A tryptophan on a loop marks the binding site of this target, a cupin domain-containing protein from Gaiella sp. Around it lie several strands, a stretch of helix and further loops. The binder is an 89-residue minibinder that initially meets the site mainly through its third and fourth helices. All structures and outcomes described here are computed predictions, and none has been tested experimentally.

Target sequence: MSYKALDADEMNVTWGTFRMVRHELGGTAFGLNQIDFPPYKVGPEHDEMQSGQEEIYYCISGSGTLTIDGDPVELRPGRYILVSPDAKRHPEAGEDGMSFICAGGVPGGVYEPWVPPEE

Starting binder sequence: SNLSPEEREVIRILKVRFGALKIADAVFERLSLEQLKAFRKTLEDAVGMGASVSEVLWAAAFFLWDNGYYLDTSEPPHTARRLTPEEER

Computed backbone of the complex, before any changes:
Amino acid sequence: MSYKALDADEMNVTWGTFRMVRHELGGTAFGLNQIDFPPYKVGPEHDEMQSGQEEIYYCISGSGTLTIDGDPVELRPGRYILVSPDAKRHPEAGEDGMSFICAGGVPGGVYEPWVPPEE
Amino acid sequence: SNLSPEEREVIRILKVRFGALKIADAVFERLSLEQLKAFRKTLEDAVGMGASVSEVLWAAAFFLWDNGYYLDTSEPPHTARRLTPEEER
């Protein structure tokens, strides 16, 4: 099969909040999760040093805070936040809850544009 | 403070398999046997889904939250406290 498509409501929710999108789709190249927090839910503080992954957080709906090395950064619809592997981060949902995604991959890969053959 | 043989065995397995989560012994000792078995299953299921160690830590934190505890991961060993009334709503 060349692709697999699932709506979020077709994916398993584990731990009450967590859709492991990479796992649900069968991806193998990078991590991707959707996390749906009820109001005021707090995620655990951690870094990504063991994985070596940088991560991008993106808020789908609701709002909250991603605290990064003690610095509270607003996470709201349309905002993207890049977090390096060594930063301690934790999310917290606001009064309306928060739906957000987190994508992760290991630094050191480079984008390689196609170079057409010389004439 | 006296753990049954079955509780000791599940805690031993949790410490061997999930030692990288750095969860303090006292956290396991707060849990009933039923909770310990469910905790182990939760973490093993995460591993089976290809979770990273961070994702397994999220699984642990959320399991503990669902069982009335906040897991404090700011420093190892990670300890737990009871949720506040505000957190439980």
């Amino acid at each position: 099969m060349s692709y697999k498509a699932l709506d979020a409501d077709e994916m398993n929710v584990t731990w009450g909040t967590f859709r492991m999108v990479r796992h649900e789709l069968g991806g193998t190249a990078f991590g991707l999760n959707q996390i749906d927090f009820p109001p005021y839910k707090v995620g655990p503080e951690h870094d990504e040093m063991q994985s070596g992954q940088e991560e991008i957080y993106y808020c789908i709906s609701g709002s909250g805070t991603l605290t990064i090395d003690g610095d509270p950064v607003e996470l709201r619809p349309g905002r993207y936040i890049l977090v390096s592997p060594d930063a301690k981060r934790h999310p917290e949902a606001g009064e309306d809850g928060m739906s957000f995604i987190c994508a992760g991959g290991v630094p050191g890969g480079v984008y390689e544009p196609w170079v057409p053959p010389e004439e | 403070s006296n753990l049954s043989p079955e509780e000791r065995e599940v805690i031993r397995i949790l410490k061997v398999r999930f030692g990288a989560l750095k969860i303090a012994d006292a956290v396991f000792e707060r849990l009933s046997l039923e909770q310990l078995k469910a905790f182990r299953k939760t973490l093993e299921d995460a591993v089976g889904m290809g979770a990273s160690v961070s994702e397994v830590l999220w699984a642990a934190a959320f399991f503990l939250w669902d069982n009335g505890y906040y897991l404090d991961t700011s420093e190892p060993p990670h300890t737990a406290r009871r949720l506040t009334p505000e957190e439980e709503r």

## Design 1: position 74

The first design puts methionine in place of Ser74, a binder loop residue whose backbone hydrogen-bonds to target Lys88. The swap is predicted to be damaging, so the starting binder remains the running best. No reliable placement on the target emerges, leaving no contacts to explain the loss.

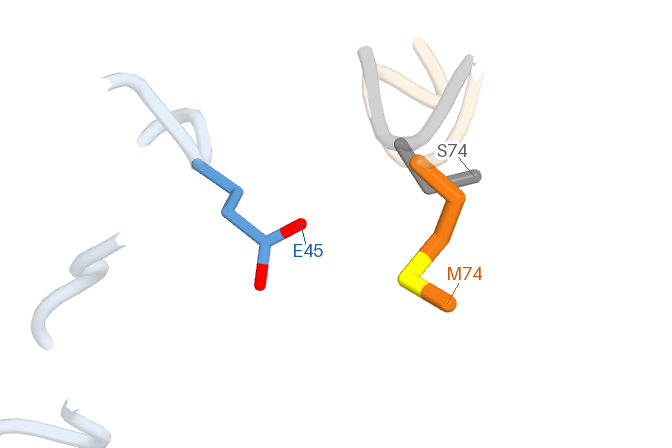
Methionine (orange) in place of binder Ser74 (gray), with target Glu45 in blue. The close-ups each come from a single predicted structure, whose polar contacts are dashed; a bond that most other predictions lack is treated as absent in the text.

## Design 2: position 51

Serine goes in place of Ala51, a binder loop residue that only grazes target Met20. The result is a predicted gain, and this becomes the running best. Ser51 forms a backbone-to-backbone hydrogen bond with target Trp114, and binder Met49 reaches target Trp15. That bond needs no hydroxyl, so serine may act indirectly, through the shape of the loop.

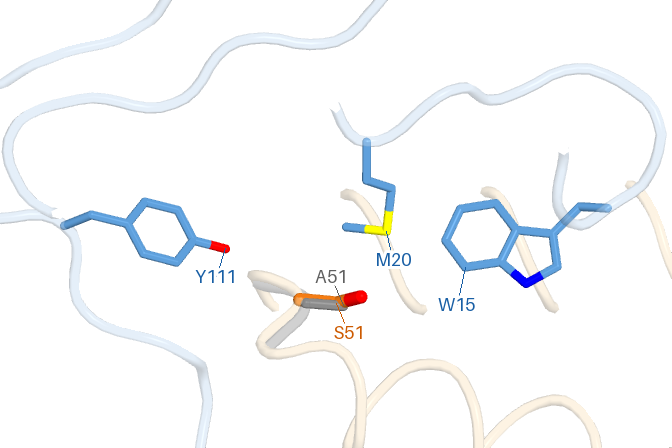
Serine in place of binder Ala51, with target Trp15, Met20 and Tyr111.

## Design 3: positions 55 and 73

The binder receives leucine in place of Glu55 (helix 4) and valine in place of Thr73 (a loop). Glu55 hydrogen-bonds to target Asn33 and Tyr111, and Thr73 to the backbone of target Glu45. A large loss is predicted, and the pair is dropped. The bound arrangement becomes uncertain. Removing hydrogen-bonding side chains is a plausible cause, but their shares cannot be separated.

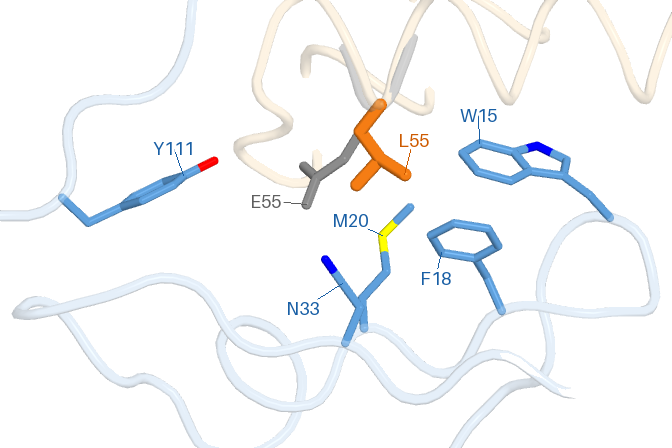
Leucine in place of binder Glu55, with target Trp15, Phe18, Met20, Asn33 and Tyr111.

## Design 4: position 61

Binder helix 4 takes phenylalanine in place of Ala61, which rests against target Pro44. This swap is predicted to be advantageous and is carried forward. The ring lies along target Val42, Gly43 and Pro44, and binder Trp65 also reaches Val42. Glycine leaves the backbone of this loop exposed, which probably suits a flat aromatic face.

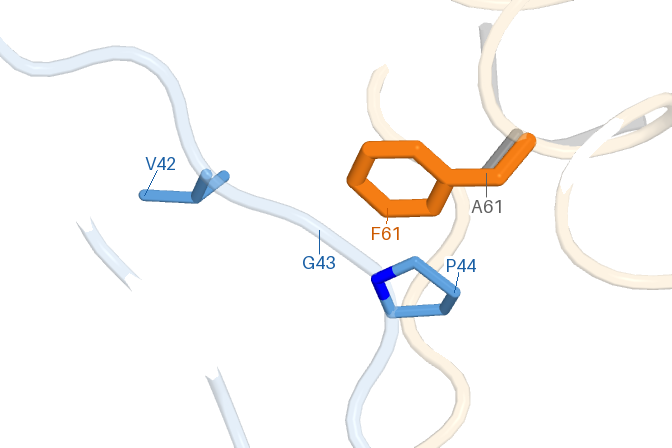
Phenylalanine in place of binder Ala61, with target Val42, Gly43 and Pro44.

## Design 5: position 61

Asparagine stands in place of binder Phe61, whose ring covers target Val42, Gly43 and Pro44. The outcome is a predicted loss, and phenylalanine stays. Asparagine still touches Gly43 and Pro44, and hydrogen-bonds to target Lys41 and the Val42 backbone. These polar bonds compete with water and probably repay less than the ring's packing.

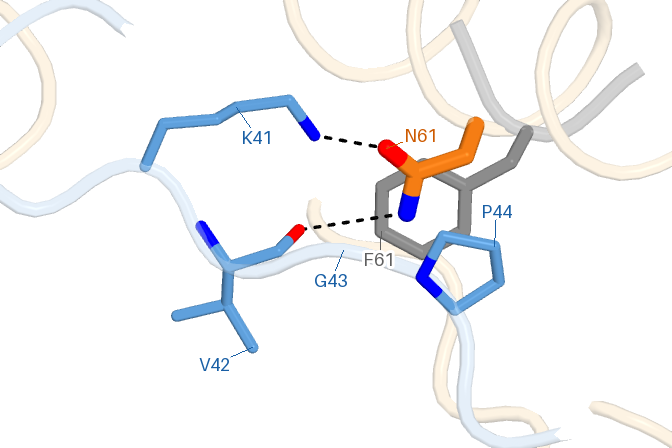
Asparagine in place of binder Phe61, with target Lys41, Val42, Gly43 and Pro44.

## Design 6: position 75

This design has alanine in place of Glu75, a binder loop residue salt-bridged to target Lys88. The swap is predicted to be tolerated, with no clear change, and is not kept. Alanine makes no lasting contact with the target, suggesting that the bridge contributes little.

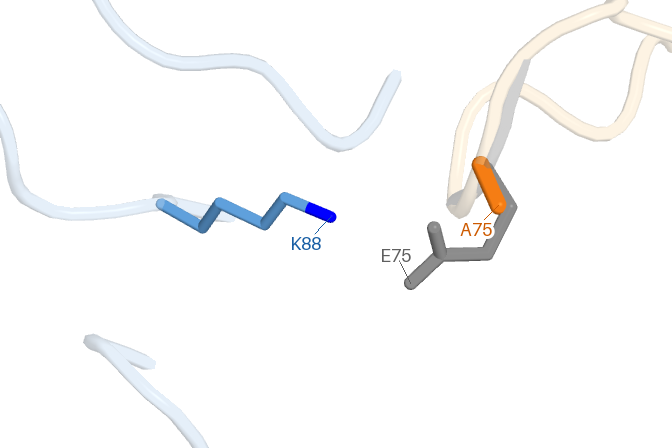
Alanine in place of binder Glu75, with target Lys88.

## Design 7: position 61

Leucine goes in place of binder Phe61, which lies along target Val42 through Pro44. It is predicted to be strongly damaging and is discarded. Leucine reaches only Pro44, and binder Trp65 also loses Val42. Hydrophobicity alone seems insufficient, as a branched side chain does not cover the loop the way the ring does.

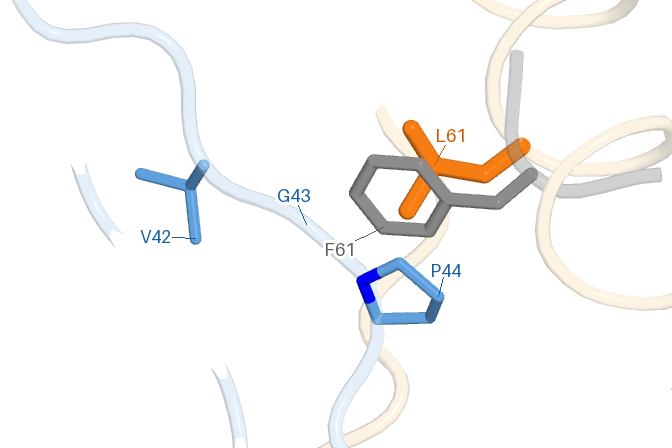
Leucine in place of binder Phe61, with target Val42, Gly43 and Pro44.

## Design 8: position 61

Next comes glutamate in place of binder Phe61, the ring over target Val42, Gly43 and Pro44. The predicted loss is large, and the running best stands. Glutamate keeps Pro44 and forms a salt bridge with target Lys41, while binder Trp65 loses Val42. The charge pair apparently cannot make up for uncovering Val42 and Gly43, which asparagine still contacts in its milder loss.

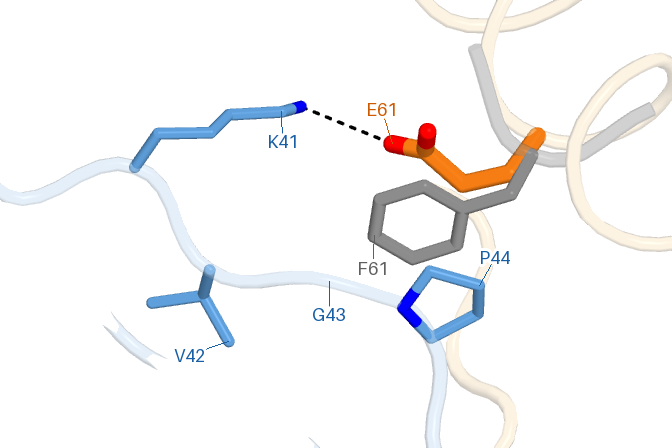
Glutamate in place of binder Phe61, with target Lys41, Val42, Gly43 and Pro44.

## Design 9: positions 41 and 59

The binder takes glutamate in place of its own Lys41 (helix 3), which has no persistent target contact, and tyrosine in place of Ala59 (helix 4), which touches target Trp15. Together they bring a large predicted gain, and both enter the running best.

Tyr59 packs against target Trp15, Phe18 and Met20 and hydrogen-bonds to Thr14, while binder Trp58 gains a hydrogen bond to target His46. Glu41 remains disengaged. A ring filling this hydrophobic patch is the likelier cause, although neither swap is tested alone.

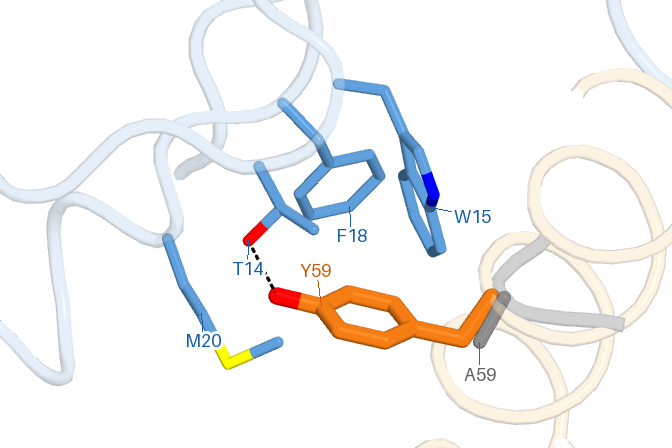
Tyrosine in place of binder Ala59, with target Thr14, Trp15, Phe18 and Met20.

## Design 10: positions 17 and 56

Here the binder has asparagine in place of Arg17 (helix 1) and proline in place of Val56 (helix 4). Arg17 hydrogen-bonds to the backbone of target Pro116 and Pro117 and lies against Pro116, Glu118 and Glu119; Val56 touches target Trp114. The pair is predicted to be severely damaging and is not retained.

Neither new residue holds a target contact, and binder Ile13, Ala20 and Arg40 lose contacts with the target's C-terminal tail. Asparagine may be too short, and proline may distort its helix; either could be responsible.

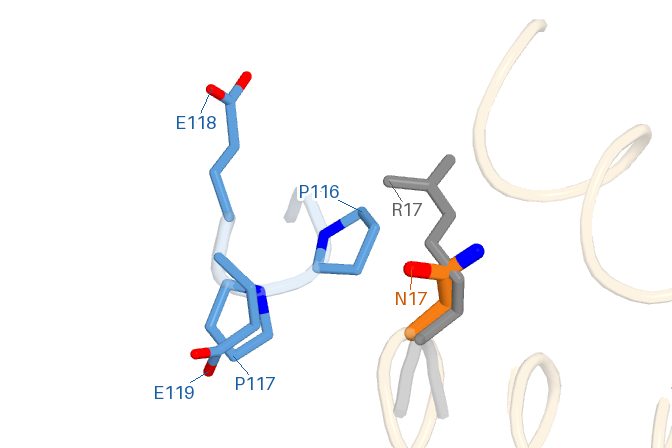
Asparagine in place of binder Arg17, with target Pro116, Pro117, Glu118 and Glu119.

## Design 11: positions 53 and 61

Binder helix 4 carries arginine in place of Val53, which touches target Gln50 and Trp114, and glutamine in place of Phe61, which covers target Val42 through Pro44. A large predicted loss leaves the running best unchanged.

The binder shifts on the target. Arg53 keeps only Trp114, while Gln61 touches Pro44 and hydrogen-bonds to the backbone of target Glu45. Losing the ring probably matters, but the bulky arginine may also contribute.

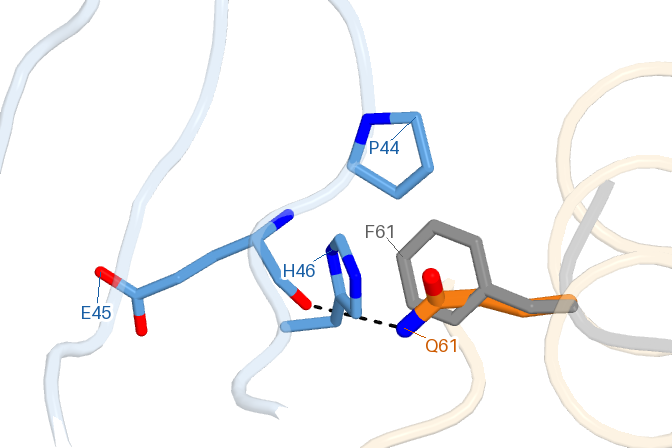
Glutamine in place of binder Phe61, with the old binder overlaid on the new pose, beside target Pro44, Glu45 and His46.

## Design 12: position 17

Methionine goes in place of binder Arg17, which engages the target's tail from Pro116 to Glu119. The swap is predicted to be damaging, so arginine stays. Methionine still lies against Pro116 and Glu119 but makes no hydrogen bonds to the tail's backbone. Arginine's positively charged, hydrogen-donating tip probably suits this acidic stretch better.

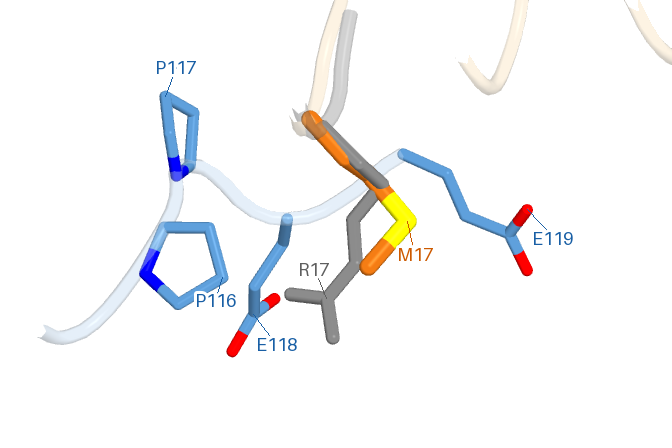
Methionine in place of binder Arg17, with target Pro116, Pro117, Glu118 and Glu119.

## Design 13: positions 51 and 73

The binder's loops receive alanine in place of Ser51, whose backbone bonds to that of target Trp114, and serine in place of Thr73, which touches target Pro44 and bonds to the Glu45 backbone. A loss is predicted, and neither swap is kept.

The hydrogen bonds at these positions survive and Ala51 touches target Met20, but Ser73 loses Pro44, and binder Trp58 loses its hydrogen bond to target His46. The missing threonine methyl or a subtle loop rearrangement could account for the result.

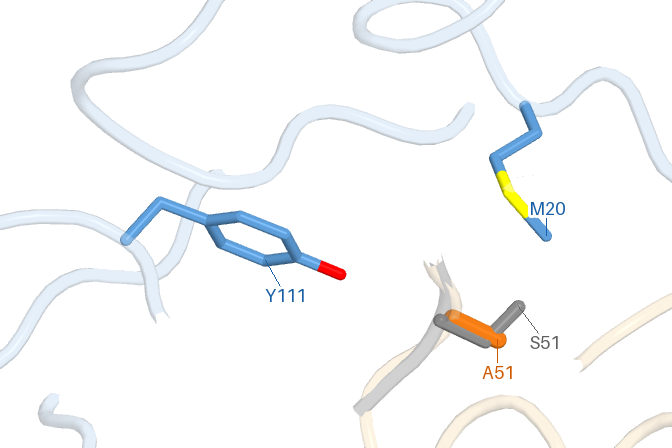
Alanine in place of binder Ser51, with target Met20 and Tyr111.

## Design 14: position 52

Arginine stands in place of Ser52, a binder loop residue whose backbone hydrogen-bonds to target Tyr111. This gives a predicted loss and is set aside. Arginine packs against target Gln53 and Tyr111 and hydrogen-bonds to Gln53. The backbone bond disappears, as does the bond from binder Trp58 to target His46, which may outweigh the added contacts.

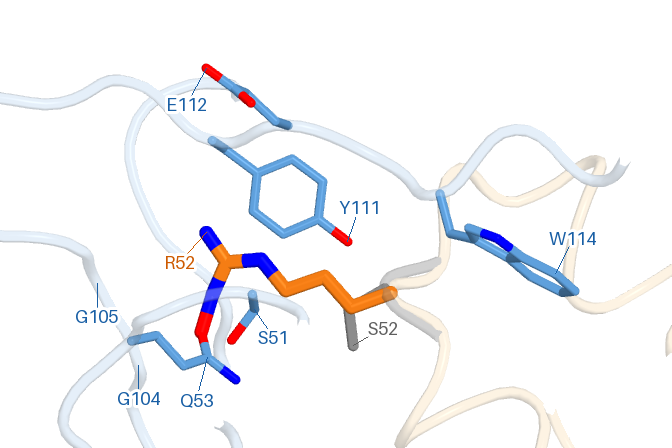
Arginine in place of binder Ser52, with target residues including Gln53, Tyr111 and Trp114.

## Design 15: position 55

Leucine in place of binder Glu55 now appears alone, replacing a side chain that touches target Met20 and hydrogen-bonds to Asn33 and Tyr111. It is predicted to be damaging, and glutamate is retained. Leucine settles against target Phe18 and Met20 but offers nothing to the polar groups, suggesting that this spot favors a hydrogen-bond acceptor despite its hydrophobic surroundings.

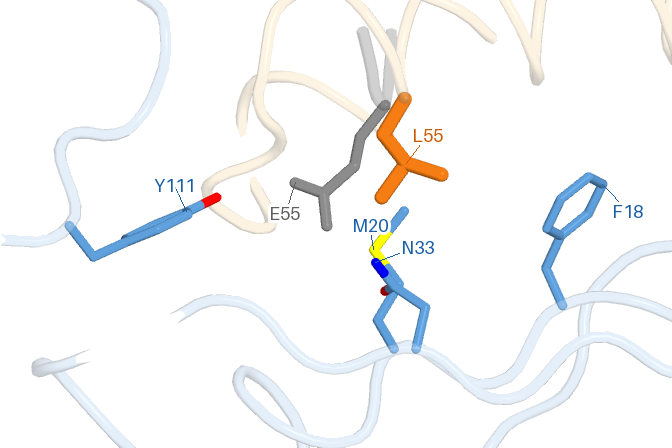
Leucine in place of binder Glu55, with target Phe18, Met20, Asn33 and Tyr111.

## Design 16: position 75

This design puts aspartate in place of binder Glu75, the salt-bridge partner of target Lys88. The predicted effect is about neutral, and the running best keeps glutamate. The shorter acid preserves the bridge. Since alanine is also tolerated, the position appears permissive.

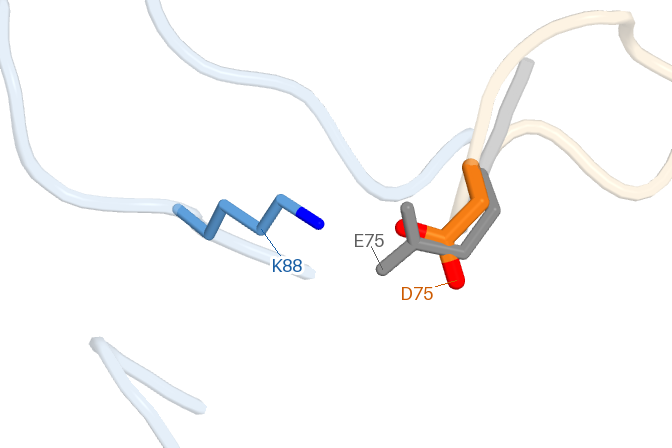
Aspartate in place of binder Glu75, with target Lys88.

## Design 17: positions 17 and 58

The binder has tyrosine in place of Arg17, which holds the target's tail, and tyrosine in place of Trp58 (helix 4). Trp58 sits among target Phe18, Ile35, Gly43, Pro44, His46 and Pro91, and hydrogen-bonds to His46. The combination is a predicted loss and is not adopted.

Tyr58 retains only Phe18, Ile35 and Pro44, while Tyr17 rests on target Trp114 and Pro116 without bonding to the backbone. An underfilled pocket and a looser tail are both plausible causes.

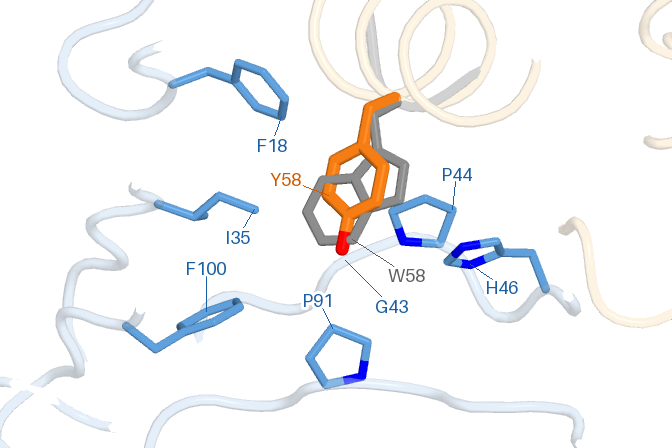
Tyrosine in place of binder Trp58, with target residues including Phe18, Ile35, Pro44, His46 and Pro91.

## Design 18: position 17

Phenylalanine goes in place of binder Arg17, which bonds to the backbone of target Pro116 and Pro117 and touches Glu118 and Glu119. The swap is predicted to be damaging and is dropped. The ring meets target Trp114 and Pro116, but the hydrogen bonds vanish, along with the salt bridge from binder Arg40 to target Glu119. As with methionine, nonpolar packing seems a poor substitute.

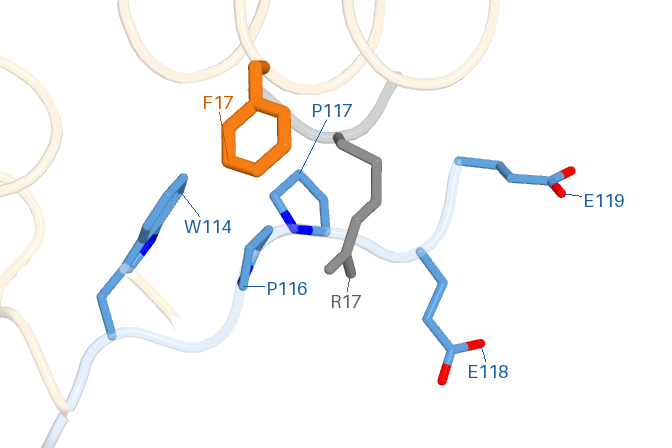
Phenylalanine in place of binder Arg17, with target Trp114 and Pro116 through Glu119.

## The best design and what the target wants

Design 9 is the overall best, with a large predicted gain over the start and a confidently modelled interface. It carries glutamate in place of Lys41, serine in place of Ala51, tyrosine in place of Ala59 and phenylalanine in place of Ala61.

Final binder sequence: SNLSPEEREVIRILKVRFGALKIADAVFERLSLEQLKAFRETLEDAVGMGSSVSEVLWYAFFFLWDNGYYLDTSEPPHTARRLTPEEER

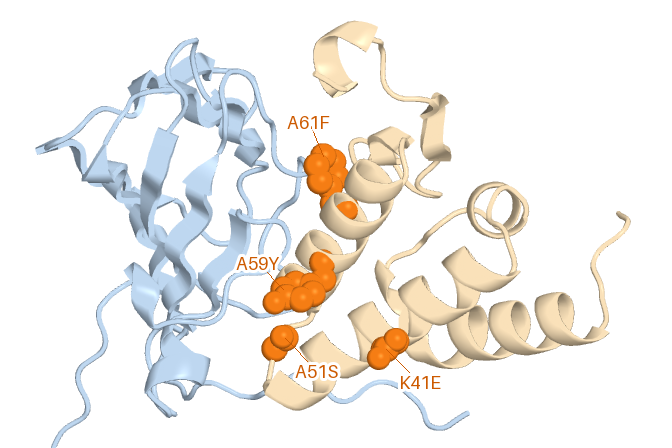
The whole final complex, with the target pale blue, the binder pale orange and side chains that differ from the start as orange spheres.

The predictions favor an aromatic face on binder helix 4. Trp58 fills the pocket beside target His46, Tyr59 meets target Trp15, Phe18 and Met20, and Phe61 covers target Val42 through Pro44. The evidence is firmest at position 61, since 58 and 59 change only in paired swaps. Binder Phe62 and Trp65 extend this face but are never varied.

Around that core, the predictions favor specific polar residues on the binder: arginine at 17 for the backbone of the target's acidic tail, glutamate at 55 for target Asn33 and Tyr111, and serine at loop positions 51, 52 and 74, which bond through their backbones. Threonine at 73 may help, while the charge at 75 appears dispensable.

The swaps to avoid, on these predictions, are nonpolar residues at 17 or 55, nonaromatic residues at 61, and long side chains at 52 or 74. Proline at 56 and arginine at 53 are suspect, though neither is tested alone. A new hydrogen bond or salt bridge does not ensure a predicted gain when it costs broad packing or an existing backbone bond.